# Shaping an antibody interface against a Gloeobacter histidine kinase

The target, a histidine kinase from Gloeobacter (possibly a single domain of it): MFDDWRIRYLLECLPQIAWTARANGALDCCNKRALDYTGMSGEQLQGWGWKAVVHPKDLPSCLQRGYKATRTGTSYAMEYRLRAGDGNYRWHLMQVQPIRDAEGRIAQWFGTCTDIDAYKSCIRPASDGESGQHES

The starting antibody Fv: VH: QVQLQQSGAELVRPGASVTLSCKASGYNFTSSLMHWVKQTPVHGLEWIGTILPILDVTAYNQKFKGKAILTAGKSSSTAYMELRSLTSEDSAVYYCTGLGSVLAYWGQGTLVTVSA VL: DVVMTQTPLSLPVSLGDQASISCRSSQSLVHSDGKTGLHWYLQKPGQSPNLLIYKVSNRASGVPDRFSGSGSGTDFTLKISRVEAEDLGVYFCSQSSPKSDTFGGGTKLEIK

Predicted starting complex, target first:
């Protein structure tokens, strides 16, 4: 499905980080934007390697949301911090959707990460940069 | 079974716009490619563009950029193509087709006639 | 742009004949995964195109084994070992690539 040449080209056309994962959540593909941002190779990010670029304070909730989604088969979104190649973290909105087979079972996951750091800087007090708390 | 059911024939005036629809069933619409193809006697089959609904992302044949706009309703499993600023050269049969880079399934076609 | 050239434009046959249709691309259709994005379609009168052969030589579901595809790189051939009345119509080759699809101009298979 996401082995398709056109689909892989369309992933490269997105202005966002884009990725796919196996049913269990292990990363299987990401676009060049993900590689450029993180400074990591696809091989380094594949499987569970992506954990290394999630901010340590955000990783537990990221894993919990993913685990819940695998049990319930539901789409989800969350904000978390991803480490760039220079070592700095930026806030991203991650949006995740299941891809189902003909029997309705989850075959894969698809997700995007949109850089929202400039947005967060405009609306969040400068003294609180460690968690996903937001003005709302 | 995979089915692609297209909207009915359109008779429209030059300068107008029209939106064609393609309702998909029997497969996972959101994670599959949907393509649109134009057929005329002069030019044969021409690929217009492709949408991947789960990403809401499109690729267009350069010839059709600005002419065609592809969208999708994920909950309705329906692909749409808007044709803008119609001229007589837009008179054609238009097909939706999928599911991947191989065009394995085709809709029945929609005839668009642009006439003054 | 990838240009697809089919020959002949018209192919008159008698039923039971062998038929052969050529498709040539302006550039290699071999992609980075080693697979070739060359496909064949039949459009019967009054119908939509139907997939016959994908990726050079793979028959689509329900396509009889009298249809075969071959070729590599830029030169491709569709063969019909024994033409039947249901095989009449217009045959198109196409290429698929990451960025585009392009079709050949078509070959009309018709009775002499």
């Amino acid at each position: 499905m996401f082995d398709d040449w056109r689909i892989r080209y369309l992933l490269e056309c997105l202005p966002q980080i884009a990725w796919t994962a196996r049913a269990n959540g292990a990363l299987d593909c990401c676009n060049k934007r993900a590689l450029d941002y993180t400074g990591m190779s696809g091989e380094q990010l594949q499987g569970w390697g992506w954990k290394a670029v999630v901010h340590p304070k955000d990783l537990p909730s990221c894993l919990q949301r993913g685990y819940k989604a695998t049990r319930t088969g539901t789409s989800y979104a969350m904000e978390y911090r991803l480490r760039a190649g220079d070592g700095n973290y930026r806030w991203h909105l991650m949006q995740v959707q299941p891809i189902r087979d003909a029997e309705g079972r989850i075959a894969q996951w698809f997700g995007t990460c949109t850089d929202i750091d400039a947005y967060k800087s405009c609306i969040r007090p400068a003294s609180d940069g460690e968690s996903g708390q937001h003005e709302s | 079974q995979v089915q692609l059911q297209q909207s009915g024939a359109e008779l429209v005036r030059p300068g107008a716009s029209v939106t064609l629809s393609c309702k998909a069933s029997g497969y996972n619409f959101t994670s599959s490619l949907m393509h649109w193809v134009k057929q005329t006697p002069v030019h044969g089959l021409e690929w217009i563009g492709t949408i991947l609904p789960i990403l809401d992302v499109t690729a267009y044949n350069q010839k059709f950029k600005g002419k065609a706009i592809l969208t999708a309703g994920k909950s309705s499993s329906t692909a749409y193509m808007e044709l803008r600023s119609l001229t007589s050269e837009d008179s054609a049969v238009y097909y939706c087709t999928g599911l991947g880079s191989v065009l394995a399934y085709w809709g029945q076609g929609t005839l668009v006639t642009v006439s003054a | 742009d990838v240009v697809m050239t089919q020959t002949p434009l018209s192919l008159p046959v008698s039923l039971g004949d062998q038929a052969s249709i050529s498709c040539r691309s302006s550039q290699s259709l071999v992609h980075s995964d080693g697979k070739t994005g060359l496909h064949w379609y039949l459009q019967k009168p009054g119908q939509s195109p139907n997939l016959l052969i994908y990726k050079v030589s793979n028959r689509a579901s329900g396509v009889p084994d009298r249809f075969s595809g071959s070729g590599s790189g830029t030169d491709f051939t569709l063969k019909i070992s024994r033409v039947e009345a249901e095989d009449l119509g217009v045959y198109f080759c196409s290429q698929s690539s990451p960025k585009s699809d392009t079709f050949g101009g078509g070959t009309k298979l018709e009775i002499k």

Residues are numbered sequentially along each chain. Antibody residues are marked VH or VL, and all others belong to the target.

The site has two parts. Near the target's N-terminus, Asp4 leads into a helix bearing Trp5, Arg6, Ile7, Tyr9, Leu10 and Leu11, which both antibody chains meet. Alongside it, a strand surface including Gln97, Ile99 and Phe110 faces VH.

Every statement about binding comes from a computed assessment of the interface, and the structures too are predicted, not measured. Each trial alters the best design so far, called the reference, and is compared with it.

## Around target Trp5 and Arg6

Trial 1. What does VH H35Y do in CDR-H1?

Result: The change is predicted to be deleterious and is dropped. VH His35 only grazes target Arg6, whereas tyrosine rests against it. Closer contact is not necessarily better, and the larger ring may crowd an arginine already surrounded by polar partners.

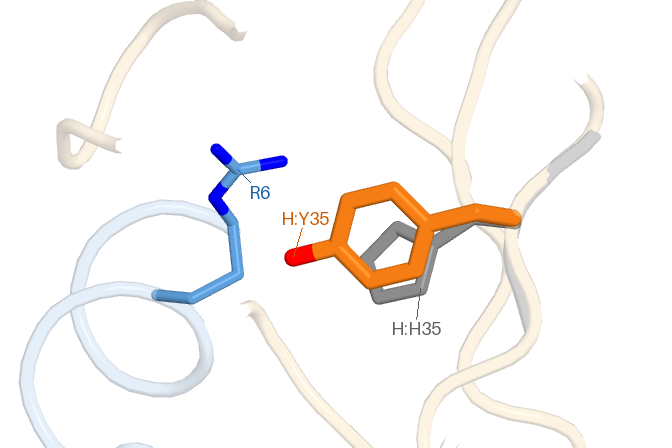
VH H35Y beside target Arg6, with the old side chain in gray, the new one in orange and the target in blue. Here and below, any dashes link polar atoms that lie close in one sampled model; the text goes by what most predictions agree on, which may be fewer bonds.

Trial 2. How does VH V102A + VL H31Y fare?

Result: The pair is predicted to be deleterious, so the starting design stays. VL Tyr31 lies against target Trp5 as the histidine does, and VH Ala102 brushes Phe2 where the valine has no steady partner. Nearby, VH Ser101 loses a hydrogen bond to Asp4. That loss may matter, but neither change can be singled out.

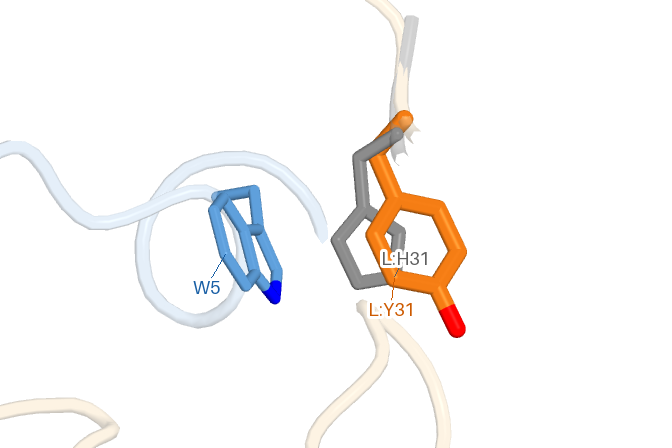
VL H31Y next to target Trp5.

Trial 3. What comes of VL S97M in CDR-L3?

Result: The prediction is neutral, and the serine is retained. Both residues hydrogen-bond to target Arg6 through the backbone, which probably explains why a different side chain is tolerated. VL His31 gains a hydrogen bond to Trp5 without an evident overall benefit.

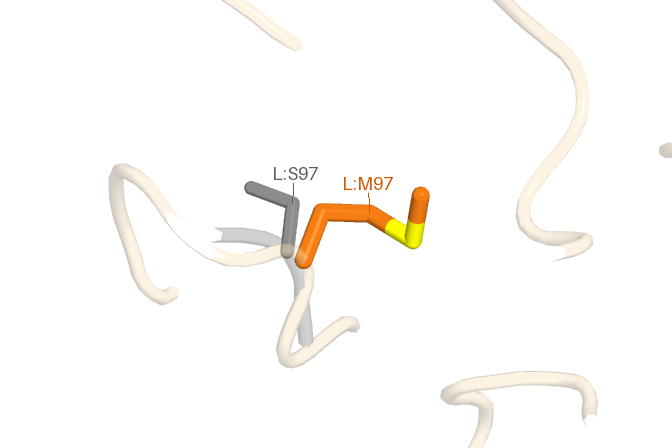
VL S97M, with no target residue near enough to be drawn.

Trial 4. And VL D101Y, further along the same loop?

Result: This is predicted to be strongly deleterious and is discarded. VL Asp101 forms a salt bridge with target Arg6, while the tyrosine variant cannot be placed reliably on the target. A bulky, uncharged ring presumably leaves the arginine without its countercharge.

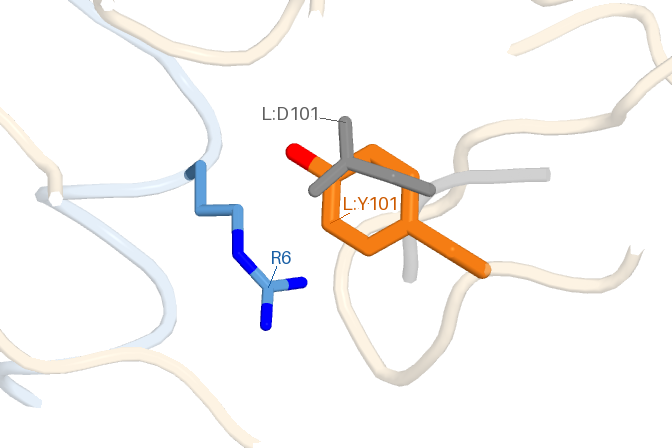
VL D101Y shown with target Arg6.

## CDR-H2 and the patch around target Phe110

Trial 5. What happens when VH L55D replaces a hydrophobic side chain with an acid?

Result: The change is predicted to be beneficial, and this design becomes the reference. VH Leu55 sits against target Leu11, Leu14 and Phe110, of which aspartate keeps only Phe110. Elsewhere, VH Leu52 gains contact with Leu11, and the framework residue VH Lys74 forms a hydrogen bond to Gln97. The benefit may therefore come from how the surrounding residues settle.

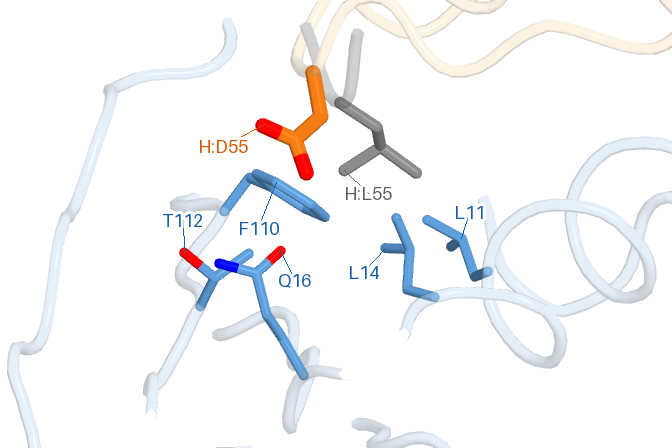
VH L55D among target Leu11, Leu14, Gln16, Phe110 and Thr112.

## The CDR3 loops along the target helix

Trial 6. How does CDR-L3 respond to VL P98L?

Result: A strongly deleterious effect is predicted, so proline stays. Leucine preserves the backbone hydrogen bond to target Arg6 and the contact with Tyr9, and also reaches Trp5. However, VH Leu52 loses Ile7, and the hydrogen bonds from VH Lys74 to Gln97 and VL Asp33 to Trp5 disappear. Proline's rigid ring may hold a loop shape on which the wider fit depends.

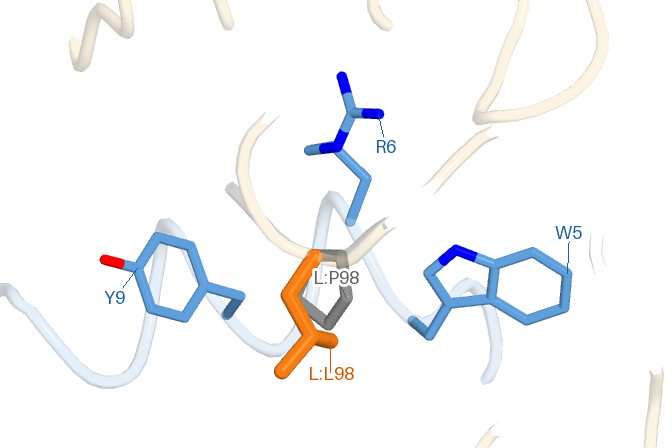
VL P98L alongside target Trp5, Arg6 and Tyr9.

Trial 7. What is the effect of VH S101T in CDR-H3?

Result: Threonine is predicted to be beneficial and joins VH L55D in the reference. Like serine, it hydrogen-bonds to target Asp4 through both backbone and side chain, and to the backbone of Arg6. It also leans against Trp5, while VH Thr50 gains close contact with Arg6. The extra methyl group appears to add packing while leaving the hydroxyl free to do its job.

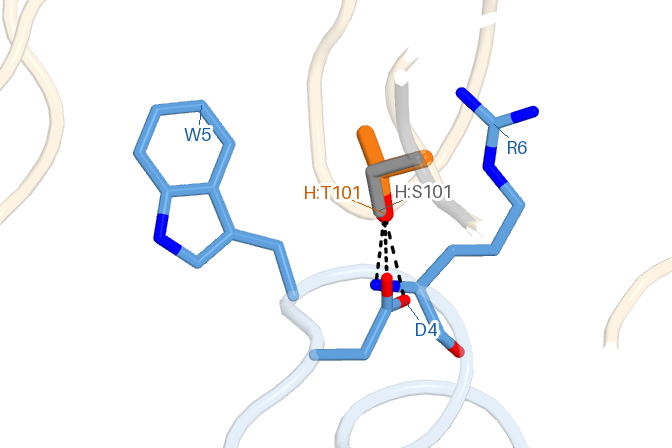
VH S101T with target Asp4, Trp5 and Arg6.

Trial 8. What does reversing a charge with VL K99E do?

Result: It is predicted to be deleterious and is not kept. Glutamate lies against target Tyr9 just as lysine does, but VH Thr50 loses its packing against Arg6. The local contact alone does not explain the difference.

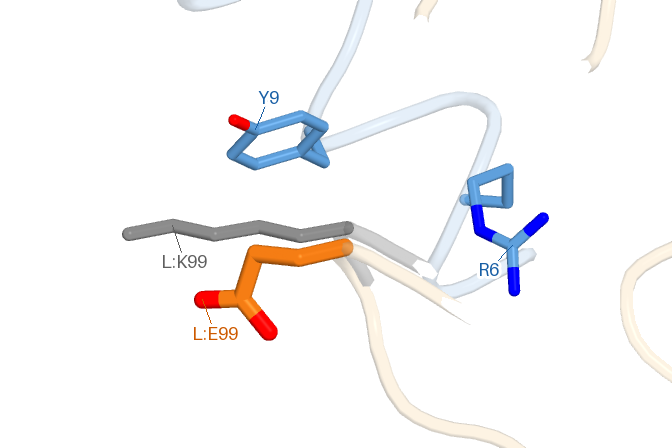
VL K99E near target Arg6 and Tyr9.

Trial 9. How about the shorter acid, VL K99D?

Result: Here too the prediction is deleterious, and lysine remains. The target Tyr9 contact again survives while the packing between VH Thr50 and Arg6 goes. Similar behavior from acids of different length suggests that charge matters, perhaps because the face of an aromatic ring suits a cation better than an anion.

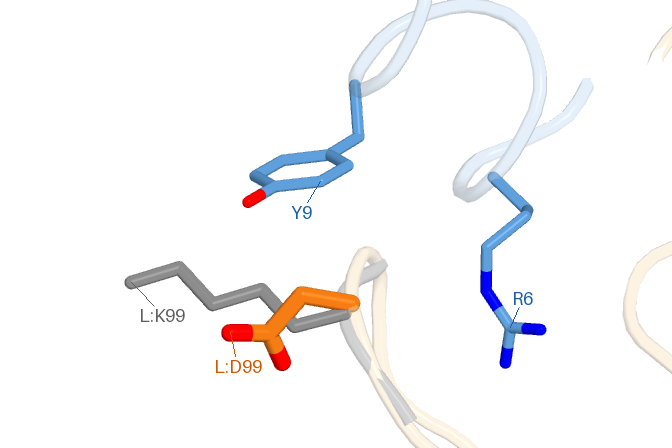
VL K99D near target Arg6 and Tyr9.

## The surroundings of target Asp4, Trp5 and Arg6

Trial 10. What follows from VL K35T in CDR-L1?

Result: The change is predicted to be strongly deleterious and is set aside. The long side chain of VL Lys35 lies against target Trp5, which threonine scarcely reaches. Arg6 also loses a hydrogen bond from VH His35 and packing from VH Thr50. A short, branched residue here may disturb how the helix sits between the chains.

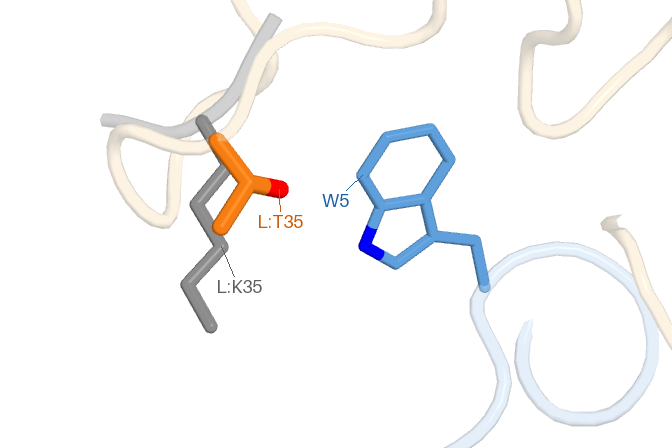
VL K35T beside target Trp5.

Trial 11. How does VL S96D + VL D101R affect the design?

Result: Together they are predicted to be strongly deleterious, and neither is kept. In the reference, VL Ser96 skims target Trp5 and Arg6, and VL Asp101 makes the salt bridge. The variant yields no dependable model of the complex. Repulsion between the new arginine and Arg6 is a plausible cause, although the changes are not separated.

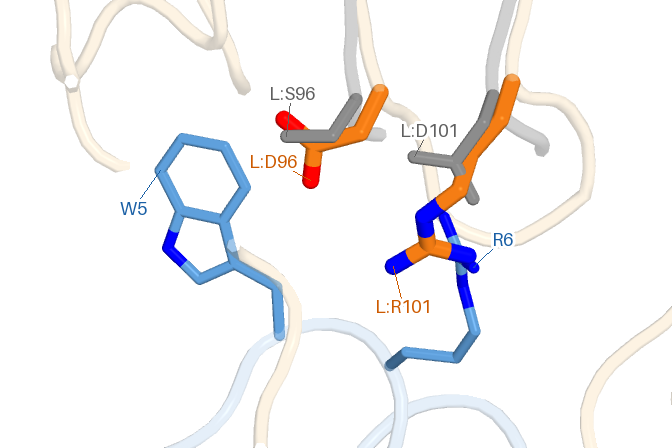
VL S96D + VL D101R laid onto the reference pose, with target Trp5 and Arg6.

Trial 12. What about VH G100T + VL S96E?

Result: This combination is predicted to be strongly deleterious, leaving the reference unchanged. VH Thr100, like glycine, hardly meets target Asp4. VL Glu96 presses against Trp5, which the serine only skims. VH Thr101 gains packing against Arg6 but loses hydrogen bonds to Asp4 and the Arg6 backbone, and VH His35 loses its bond to Arg6. The added packing seems a poor exchange for those polar links.

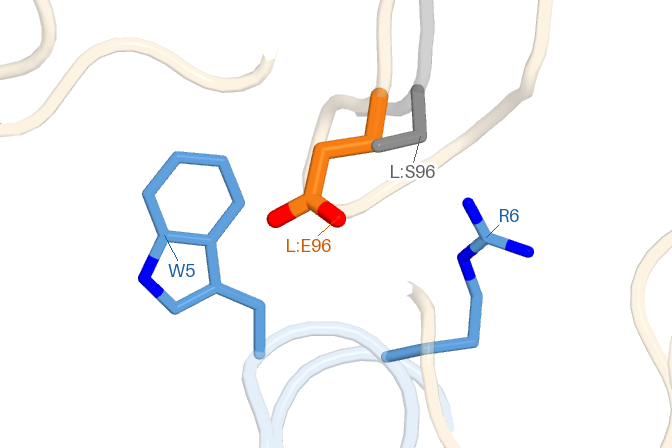
VL S96E with target Trp5 and Arg6.

Trial 13. What does an aromatic ring do in CDR-L1, with VL G37F?

Result: The predicted effect is strongly deleterious, so glycine is retained. VL Gly37 lies at the fringe of target Trp5, and with phenylalanine there the complex has no reliable arrangement. There may be no room for the ring, or the backbone may need glycine's flexibility.

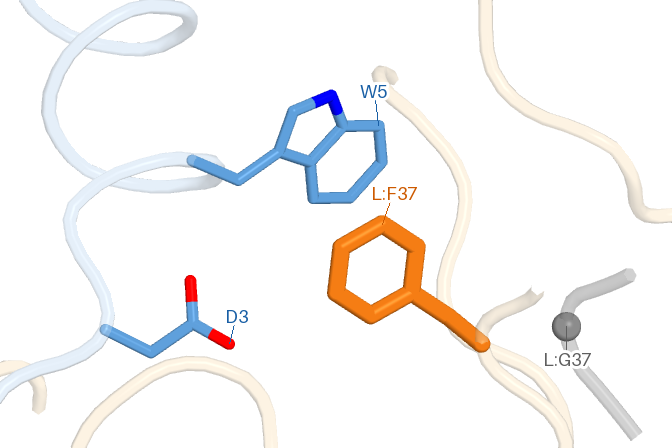
VL G37F with target Asp3 and Trp5.

Trial 14. How does VH G100I fare in CDR-H3?

Result: It is predicted to be neutral and is not carried forward. Isoleucine, like glycine, makes only glancing contact with target Asp4. VH Thr101 gains packing against Arg6, while VL Lys35 loses its own against Trp5. This tolerance of a branched side chain hints that VL S96E is the greater problem in trial 12. It also suggests that losing Trp5 contact does not fully explain trial 10.

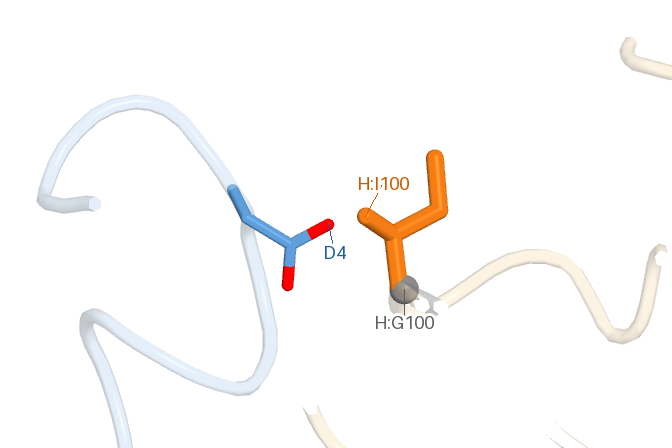
VH G100I next to target Asp4.

Trial 15. What does VL P98L do now that the reference carries VH S101T?

Result: Once more it is predicted to be strongly deleterious and is dropped. VL Pro98 here nestles against target Trp5 and Tyr9 and hydrogen-bonds to Arg6 through its backbone. The leucine variant cannot be positioned with confidence. A setback in both backgrounds supports a structural role for the proline.

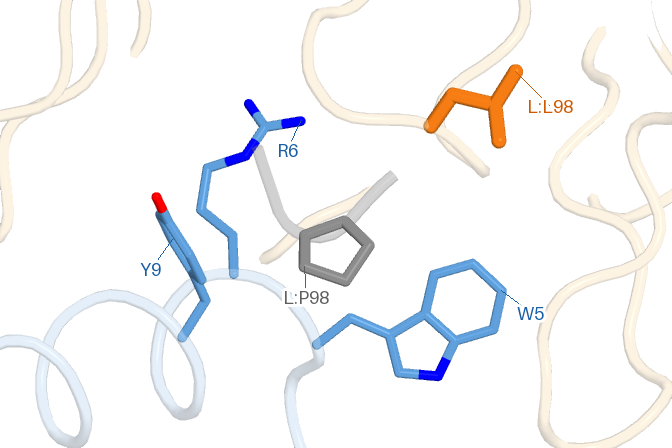
VL P98L laid onto the reference pose, with target Trp5, Arg6 and Tyr9.

## Both ends of the target helix

Trial 16. What is the outcome of VH V57P + VL T36S?

Result: The pair is predicted to be beneficial, and both changes enter the reference. VH Pro57 covers target Leu10 and Leu14 as valine does, and VL Ser36, like threonine, only brushes Trp5. The gains lie elsewhere, with VH Ile54 settling against Gln97 and VL Lys55 against Trp5. Small shifts in loop shape could be responsible, but the credit cannot be assigned to either change alone.

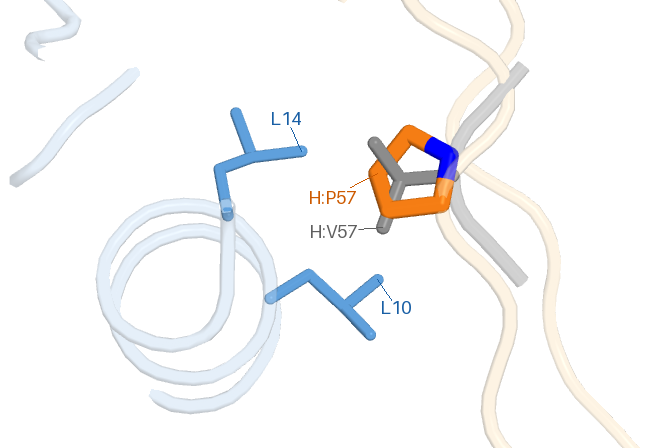
VH V57P beside target Leu10 and Leu14.

Trial 17. What happens with VH T101G in CDR-H3?

Result: Glycine is predicted to be strongly deleterious, so threonine stays. The hydrogen bonds to target Asp4 and Arg6 and the Trp5 contact give way to a faint touch on Asp3. VH His35 also lets go of Arg6, and VH Ser31 of Met1, although VH Asp55 gains Leu14. Removing the side chain probably costs an anchor and loosens the loop.

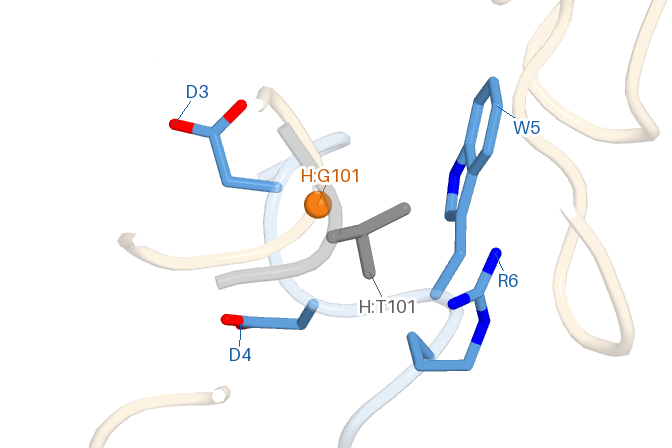
VH T101G with target Asp3, Asp4, Trp5 and Arg6.

## The whole interface

The best design overall carries VH L55D + VH V57P + VH S101T + VL T36S. It is predicted to be far better than the start, and its interface is modelled with confidence.

Its sequence: VH: QVQLQQSGAELVRPGASVTLSCKASGYNFTSSLMHWVKQTPVHGLEWIGTILPIDDPTAYNQKFKGKAILTAGKSSSTAYMELRSLTSEDSAVYYCTGLGTVLAYWGQGTLVTVSA VL: DVVMTQTPLSLPVSLGDQASISCRSSQSLVHSDGKSGLHWYLQKPGQSPNLLIYKVSNRASGVPDRFSGSGSGTDFTLKISRVEAEDLGVYFCSQSSPKSDTFGGGTKLEIK

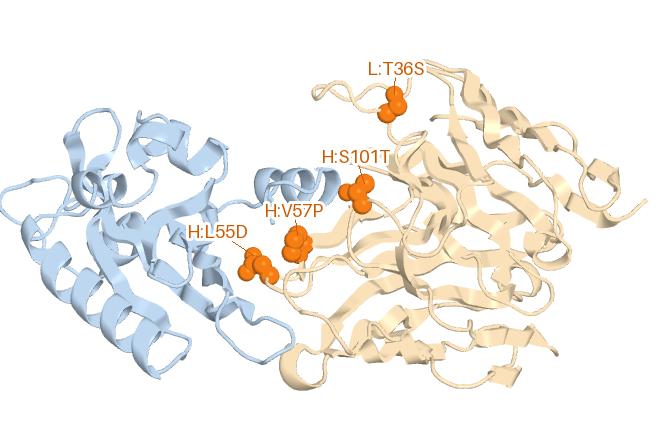
The final complex, with the target in pale blue, the antibody in pale orange and the side chains that differ from the start as orange spheres.

## What this target wants from a binder

The predictions favor a polar pocket for target Arg6. It combines an acid at VL 101, hydrogen bonds from VH His35 and VH Thr50, and the backbone of VL Ser97, VL Pro98 and VL Ser100. Beside it, VH 101 does best with a small hydroxyl-bearing residue that bonds to Asp4, with threonine preferred over serine.

Target Trp5 is cradled by VL His31, VL Asp33, VL Lys55 and VL Pro98, while Tyr9 is better served by lysine than by an acid at VL 99. Across the site, VH Leu33, VH Leu52, VH Ile54 and VH Pro57 supply nonpolar surface, and VH Asn28 and VH Lys74 add hydrogen bonds to the strand. Aspartate is favored over leucine at VH 55 despite its hydrophobic neighbors. VH Pro57 and VL Ser36 are supported only as a pair.

The predictions argue against giving up the VL Asp101 salt bridge, putting leucine in place of VL Pro98, shortening VL Lys35 to threonine or removing the side chain at VH 101. They also disfavor larger rings at VH 35 and VL 37. Extra contact is expected to help most when it leaves the hydrogen bonds around target Asp4 and Arg6 intact.